Substitutions in a minibinder against a GAF domain-containing protein

The target, from a GAF domain-containing protein of Hyphomicrobiales: MHPVPINEAERLEIVRDLGLVARNSAPALQAICRRALRDFKVSTVLITLVEENEVVELAMAGRDLPMLPRQQAFCSHVIVEDSALVVADLRSDARFARNILVCGHGLRSIAAAPIRHNGQHAIGAFCLLDTVPRDFTRREVSYLQRLAERAATEIWFCDAVNRPNLVLID

The starting 64-residue minibinder: MLSPEFRKFLQVLKKIYEKLSEDELDMFYDAIADRSPESLEQFIDDMRRRPNGEDFEELFAELD

Backbone model:
């Protein structure tokens, strides 16, 4: 059983409503991923949407990695705690040491921040992943959290602007 | 649901957002974290008063 937030039903309604809109935000989200890859110099950057049973890749930069089911995904822990997940060495963390991305794909460190809809429900995560152990500093975590806020803002604008086409009255 | 006036406001705000410099983007995200109409309106008022506010004069005019 994967971790589940207290307000999961409400979170999933938002995620289902935003699914198509979030995918339509991909060009802006890709640009944010490329910026993060450059600035943090990690091996992989991911922006994800966490659905009921699946994790959807909305954008990525860097090394390709397989997407895992929600039960096994790192970002399933991010949306539950509603705070940044920072692990300097994944091999030393009992939650993740046996994860296939660690054992089979060489991942060693992660910093991930929740992407919140309207500052409330975490719909997904902004993830920095690296193949070496890494102490992410407080400044780096703060910058990551601001990039997650930029991602949420791009999704919010796309939803707010594009939905009006069905309800706009000229 | 959103009023026609607020929808127009959002459309213009998005155009402004797309023209913001990196420093201005950081200000935008800080100023409107709760995304309330009041915070968005305050951001626009602040932008009008900045030295580079004239870069957005046509967009501000669309709000009037």
């Amino acid at each position: 059983m994967h971790p589940v937030p207290i307000n999961e039903a409400e979170r999933l309604e938002i995620v289902r409503d935003l699914g198509l809109v979030a995918r339509n935000s991909a060009p802006a989200l890709q640009a944010i991923c490329r910026r993060a890859l450059r600035d943090f110099k990690v091996s992989t950057v991911l922006i994800t949407l966490v659905e009921e049973n699946e994790v959807v890749e909305l954008a990525m930069a860097g090394r390709d990695l397989p997407m895992l089911p929600r039960q096994q995904a790192f970002c399933s822990h991010v949306i539950v705690e509603d705070s940044a997940l920072v692990v300097a060495d994944l091999r030393s963390d009992a939650r993740f040491a046996r994860n296939i991305l660690v054992c089979g794909h060489g991942l060693r460190s992660i910093a991930a921040a929740p992407i919140r809809h309207n500052g409330q429900h975490a719909i997904g995560a902004f993830c920095l992943l690296d193949t070496v152990p890494r102490d992410f500093t407080r400044r780096e975590v703060s910058y990551l959290q601001r990039l997650a806020e930029r991602a949420a803002t791009e999704i919010w604008f796309c939803d707010a602007v594009n939905r009006p086409n069905l309800v706009l009255i000229d | 649901m959103l009023s026609p006036e607020f929808r127009k406001f959002l459309q213009v705000l998005k155009k402004i957002y797309e023209k913001l410099s990196e420093d201005e983007l950081d200000m935008f995200y800080d100023a409107i974290a709760d995304r309330s109409p009041e915070s968005l309106e305050q951001f626009i008022d602040d932008m009008r008063r900045r030295p580079n506010g004239e870069d957005f004069e046509e967009l501000f005019a669309e709000l009037d």

The site was largely helical, with the target's hydrophobic Trp156, Phe157 and Val161 beside its charged Arg150 and Glu154. From the binder's first helix, Leu10 lay against Trp156, while Leu13, Lys14 and Tyr17 gathered around Phe157. From its second, Phe28 also met Phe157, and Asp26 and Tyr29 engaged Arg150.

All structures and binding outcomes here were computed, not measured. Each mutant was made from, and compared with, the best design so far, called the reference.

Changing Tyr17 to Phe left predicted binding about the same. Losing the hydroxyl removed a hydrogen bond to target Glu154, and the ring now only grazed Ala28, Glu154 and Phe157, so that bond was probably worth little.

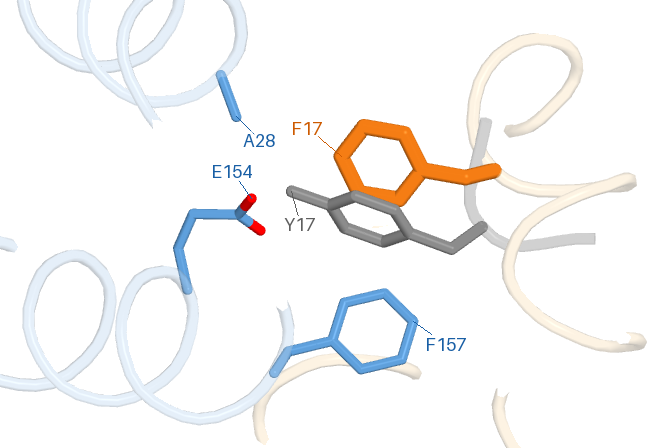
Tyr17 to Phe near target Ala28, Glu154 and Phe157, with the old side chain gray, the new one orange and target residues blue. Throughout, dashed lines are the polar contacts of just the one model drawn; the discussion ignores those that don't recur across predictions.

The Tyr17 to Lys mutant was predicted to bind far more avidly, and became the reference. Lysine still lay against target Phe157 but replaced the hydrogen bond to Glu154 with a salt bridge. A hydrocarbon stem with a positive tip seemed well suited to this boundary between ring and acid.

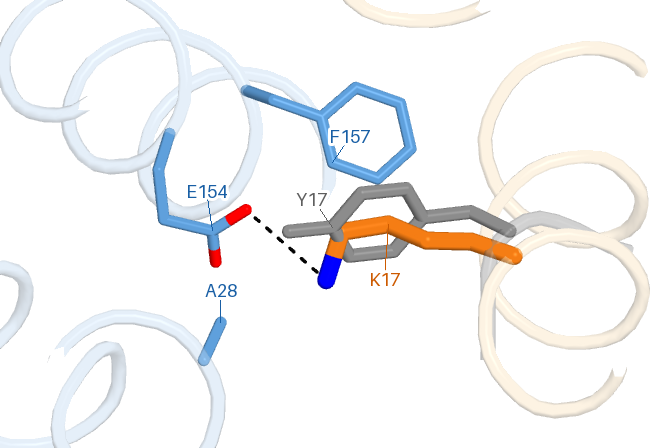
Tyr17 to Lys, with target Ala28, Glu154 and Phe157.

What Glu5 to Arg produced was essentially unaltered predicted binding. Neither side chain engaged the target from this first-helix position, and new contacts elsewhere, including a salt bridge from binder Asp30 to target Arg150, brought no evident benefit.

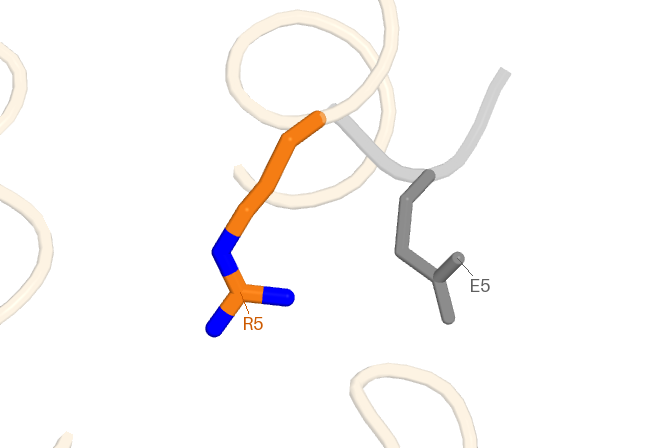
Glu5 to Arg, with no target residue close enough to draw.

Ser36 to Thr was classed as neutral for predicted affinity. This loop position made no lasting target contact either way. Binder Asp30 again paired with target Arg150, while binder Arg7 lost a hydrogen bond to the backbone of target Arg163.

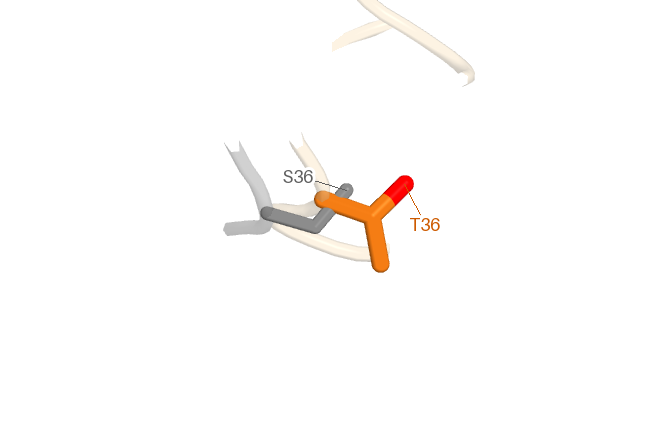
Ser36 to Thr, with no target residue nearby.

Computationally, the binder carrying Lys14 to Tyr and Glu58 to Ala bound less well than the reference. Tyrosine rested on target Phe157 as lysine had, and position 58, in the fourth helix, stayed off the interface. The contacts did not explain the loss.

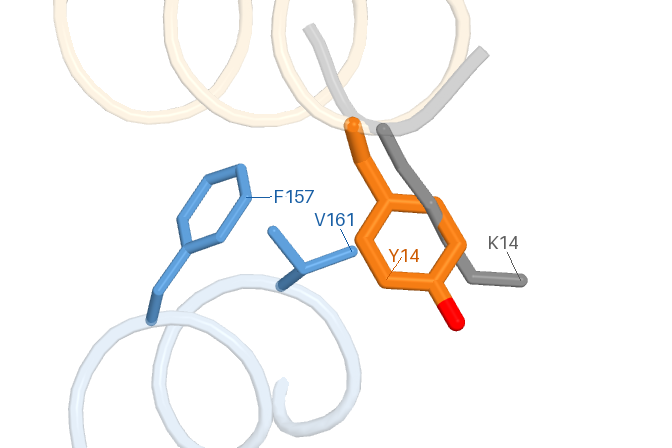
Lys14 to Tyr, with target Phe157 and Val161.

Pairing Lys19 to Arg with Pro37 to Leu improved predicted binding, and both were carried forward. Neither position, in the first and third helices respectively, held a target contact, but binder Lys14 regained target Val161 and binder Asp30 bridged to Arg150. The effect was presumably indirect and could not be assigned to either substitution.

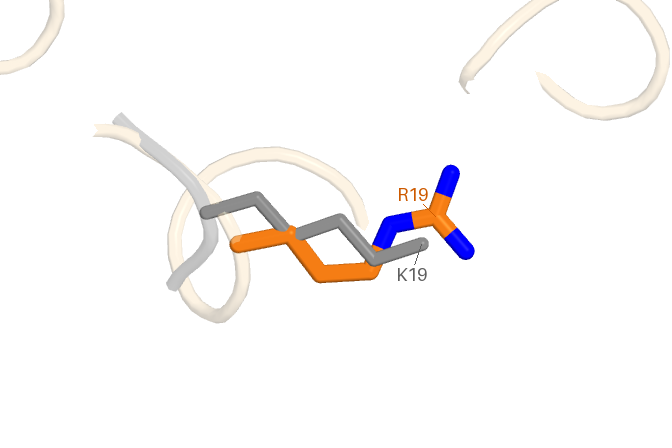
Lys19 to Arg, with no target residue in range.

The Asp46 to Glu mutant was expected to bind much as the reference did. It lengthened a third-helix side chain that kept its charge and stayed clear of the target.

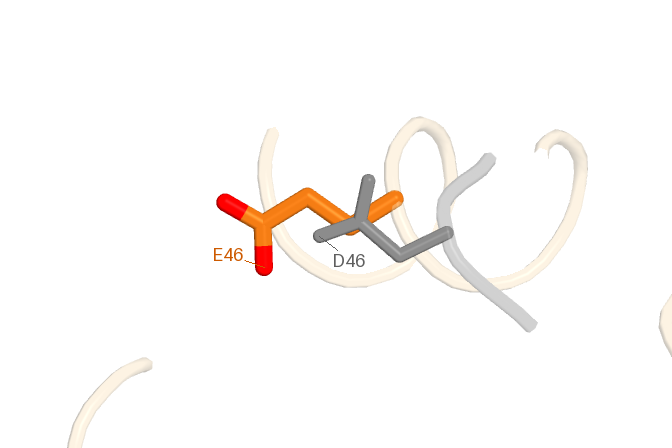
Asp46 to Glu, with no target residue nearby.

Lys14 to Tyr alone produced little change in modelled binding. The ring covered target Phe157 and Val161 as lysine had. Binder Ile32 gained target Trp156, while binder Leu10 and Gln11 let go of Ala160 and the Val161 backbone. The earlier double mutant's loss may therefore have involved Glu58 to Ala, although the reference had since changed.

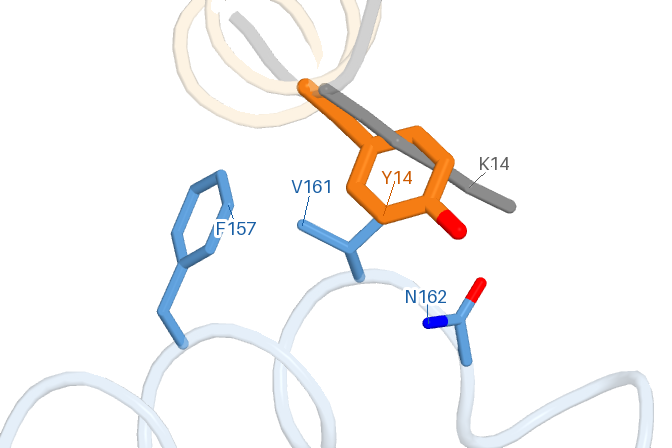
Lys14 to Tyr, with target Phe157, Val161 and Asn162.

Gln42 to Arg counted as affinity-neutral in the prediction. Neither residue reached the target from the third helix, so the added charge had no partner there.

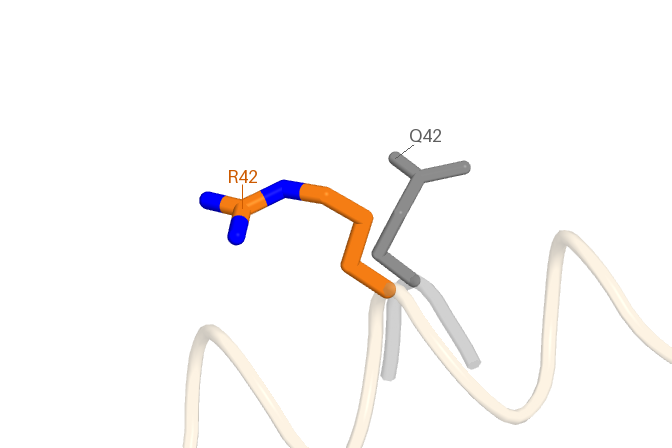
Gln42 to Arg, with no target residue in range.

Computationally, the binder carrying Glu22 to Asp and Arg35 to Glu compared unfavorably with the reference. In the second helix, Asp22 kept the salt bridge to target Arg38 and touched the target's own Arg35. In the binder's loop, Glu35 stayed against target Trp156 but lost arginine's hydrogen bond to Asn118, one possible cause of the decline.

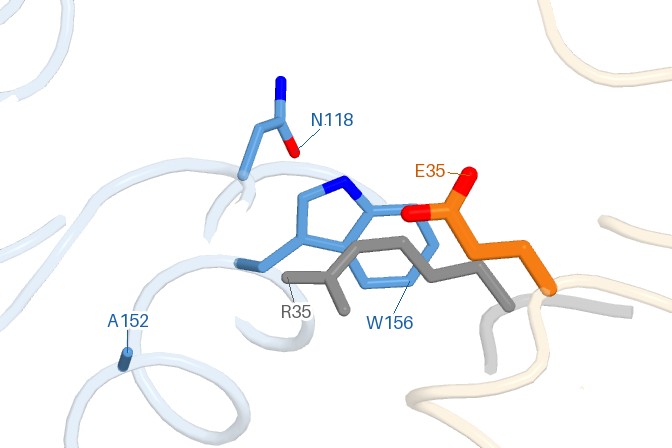
Binder Arg35 to Glu, with target Asn118, Ala152 and Trp156.

Changing Tyr29 to Lys severely impaired predicted binding. This second-helix tyrosine had lain against target Arg150 and Glu154 and hydrogen-bonded to the latter; with lysine, the binder could not be placed reliably. Lysine probably lacked the ring's broad surface and brought unwelcome charge close to Arg150.

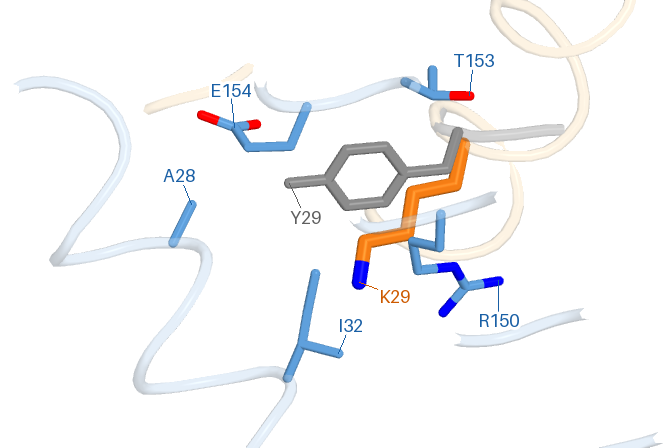
Tyr29 to Lys overlaid on the earlier pose, with target Ile32, Arg150, Thr153 and Glu154.

The Glu22 to Ala mutant was predicted to bind about as avidly as the reference. Alanine gave up the salt bridge to target Arg38, suggesting that this pair was dispensable.

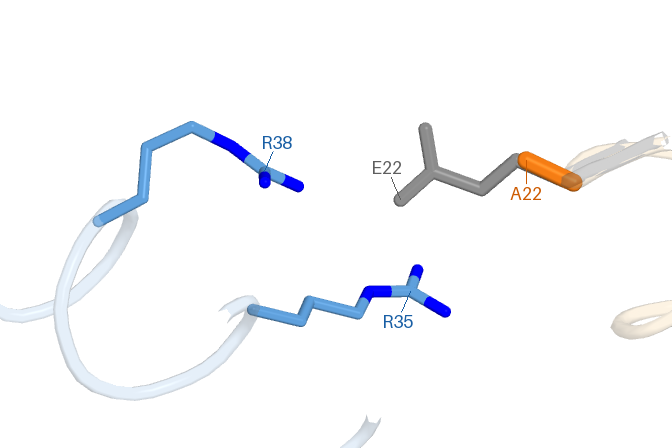
Glu22 to Ala, with target Arg35 and Arg38.

What Glu22 to Asp produced alone was essentially unchanged predicted binding. This time the shorter acid held no target contact, and binder Asp30 lost its bridge to target Arg150. That tolerance pointed to binder Arg35 to Glu, alone or in combination, as the liability in the earlier pair.

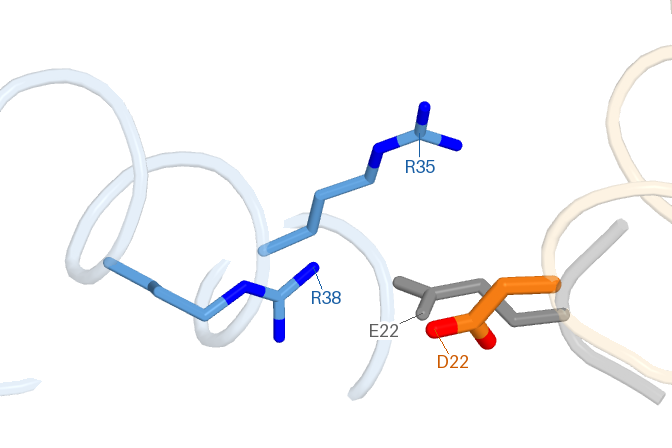
Glu22 to Asp, with target Arg35 and Arg38.

Leu13 to Lys was classed as strongly affinity-reducing in the prediction. Lysine still met target Phe157 and added a salt bridge to Glu154, but the binder shifted. Its Phe6 and Phe9 gained contacts, while Leu10, Gln11 and Lys14 lost theirs with target Ala160, Val161 and Phe157. Accommodating a charge at this hydrophobic position apparently displaced the first helix.

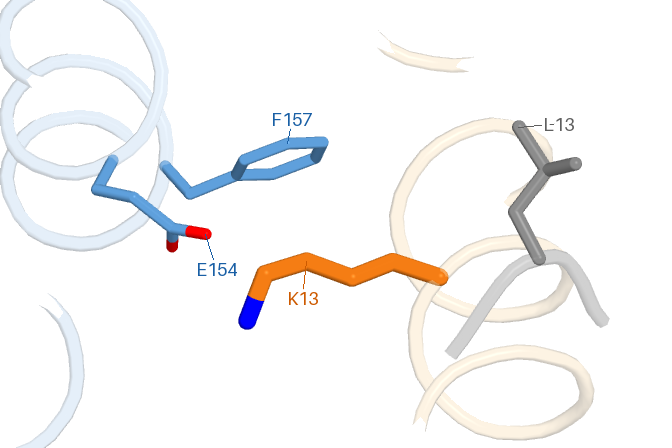
Leu13 to Lys, with target Glu154 and Phe157.

Computationally, the binder carrying Lys17 to Ile and Arg35 to Leu bound far less well than the reference, and no dependable pose emerged. Neither hydrocarbon side chain could replace the old polar links to target Glu154 and Asn118, though their shares of the loss could not be separated.

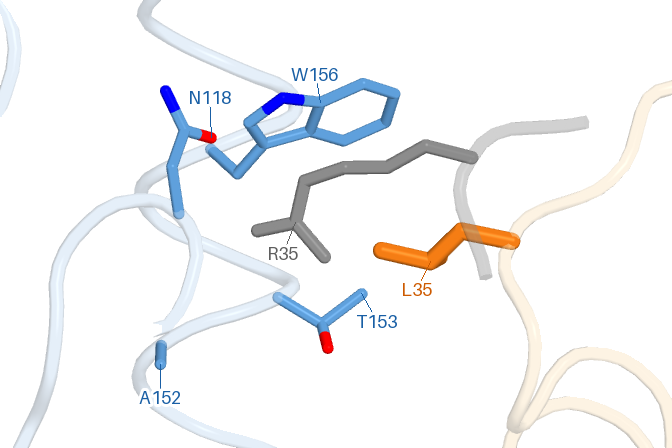
Binder Arg35 to Leu, with target Asn118, Ala152, Thr153 and Trp156.

Changing Glu22 to Pro hardly moved predicted binding. The bridge to target Arg38 disappeared, again without apparent cost.

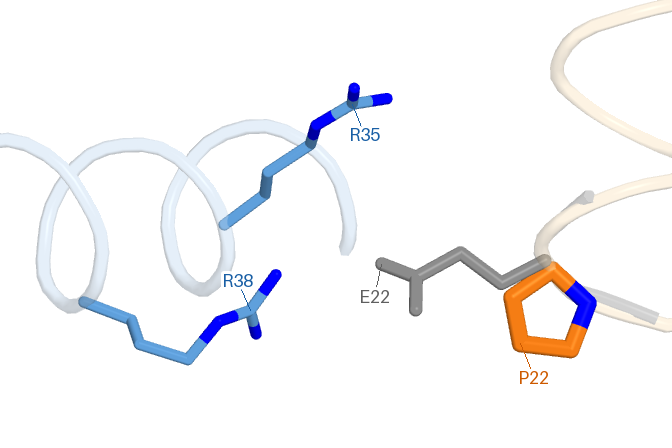
Glu22 to Pro, with target Arg35 and Arg38.

The Ser36 to Thr mutant, now made alongside Arg19 and Leu37, was predicted to bind more avidly and became the reference. Threonine still held no target contact, although binder Asp23 gained a salt bridge to target Arg35. Since the same substitution had been neutral before, its benefit may have depended on the new background, perhaps the adjacent Leu37.

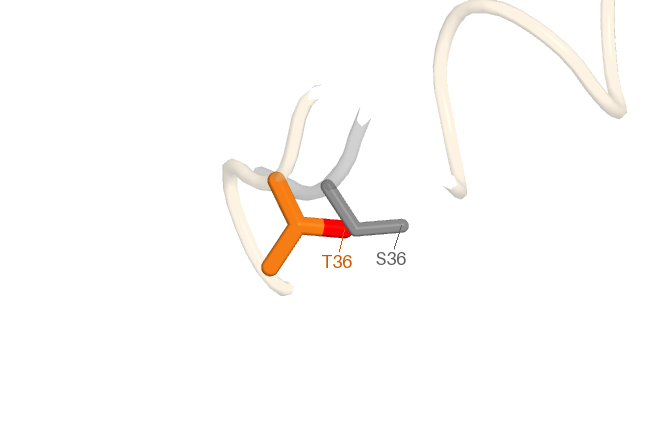
Ser36 to Thr, with no target residue nearby.

What Asp26 to Lys and Arg35 to Glu produced together was far weaker predicted binding. Binder Asp26 had bridged target Arg35 and Arg150, whereas lysine only brushed Arg150, and binder Glu35 again lacked the bond to Asn118. Binder Asp23 and Asp30 lost their salt bridges, and Glu22 switched from target Arg38 to Arg150. Repulsion among the target's arginines plausibly contributed, but Asp26 to Lys was never tried alone.

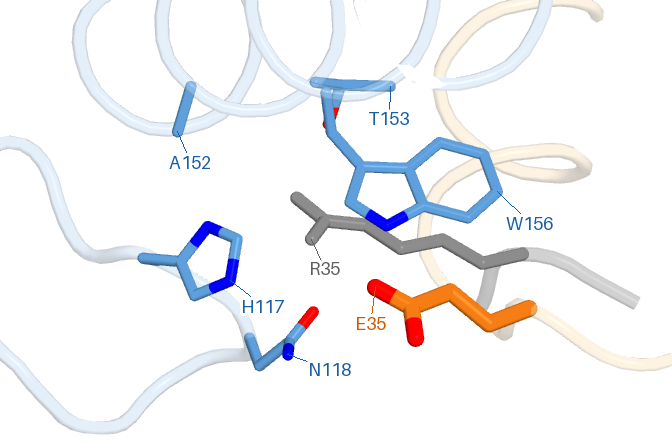
Binder Arg35 to Glu, with target His117, Asn118 and Trp156.

The best design combined Tyr17 to Lys, Lys19 to Arg, Ser36 to Thr and Pro37 to Leu. Its interface was modelled with confidence, and it was predicted to bind far better than the start.

Its sequence: MLSPEFRKFLQVLKKIKERLSEDELDMFYDAIADRTLESLEQFIDDMRRRPNGEDFEELFAELD

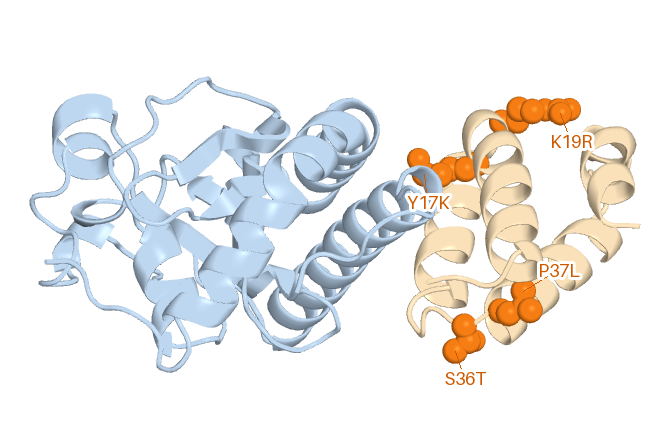
The final complex, with the target pale blue, the binder pale orange and the substituted side chains as orange spheres.

The predictions favored a hydrophobic center flanked by matched charges. Binder Leu10, Leu13, Phe28 and Ile32 surrounded target Phe157, and Phe6 covered Trp156. The clearest preferences in the binder were lysine at 17, spanning target Phe157 and Glu154, and tyrosine at 29, against Arg150 and Glu154. Evidence from paired substitutions also supported keeping an acid at 26, facing the target's arginines, and arginine at 35, reaching Asn118. Binder position 22 was tolerant, as was 14 to tyrosine alone, and the gains away from the interface seemed indirect. The changes to avoid were lysine at 13 or 29, reversing the charges at 26 and 35 together, and making 17 and 35 both hydrophobic.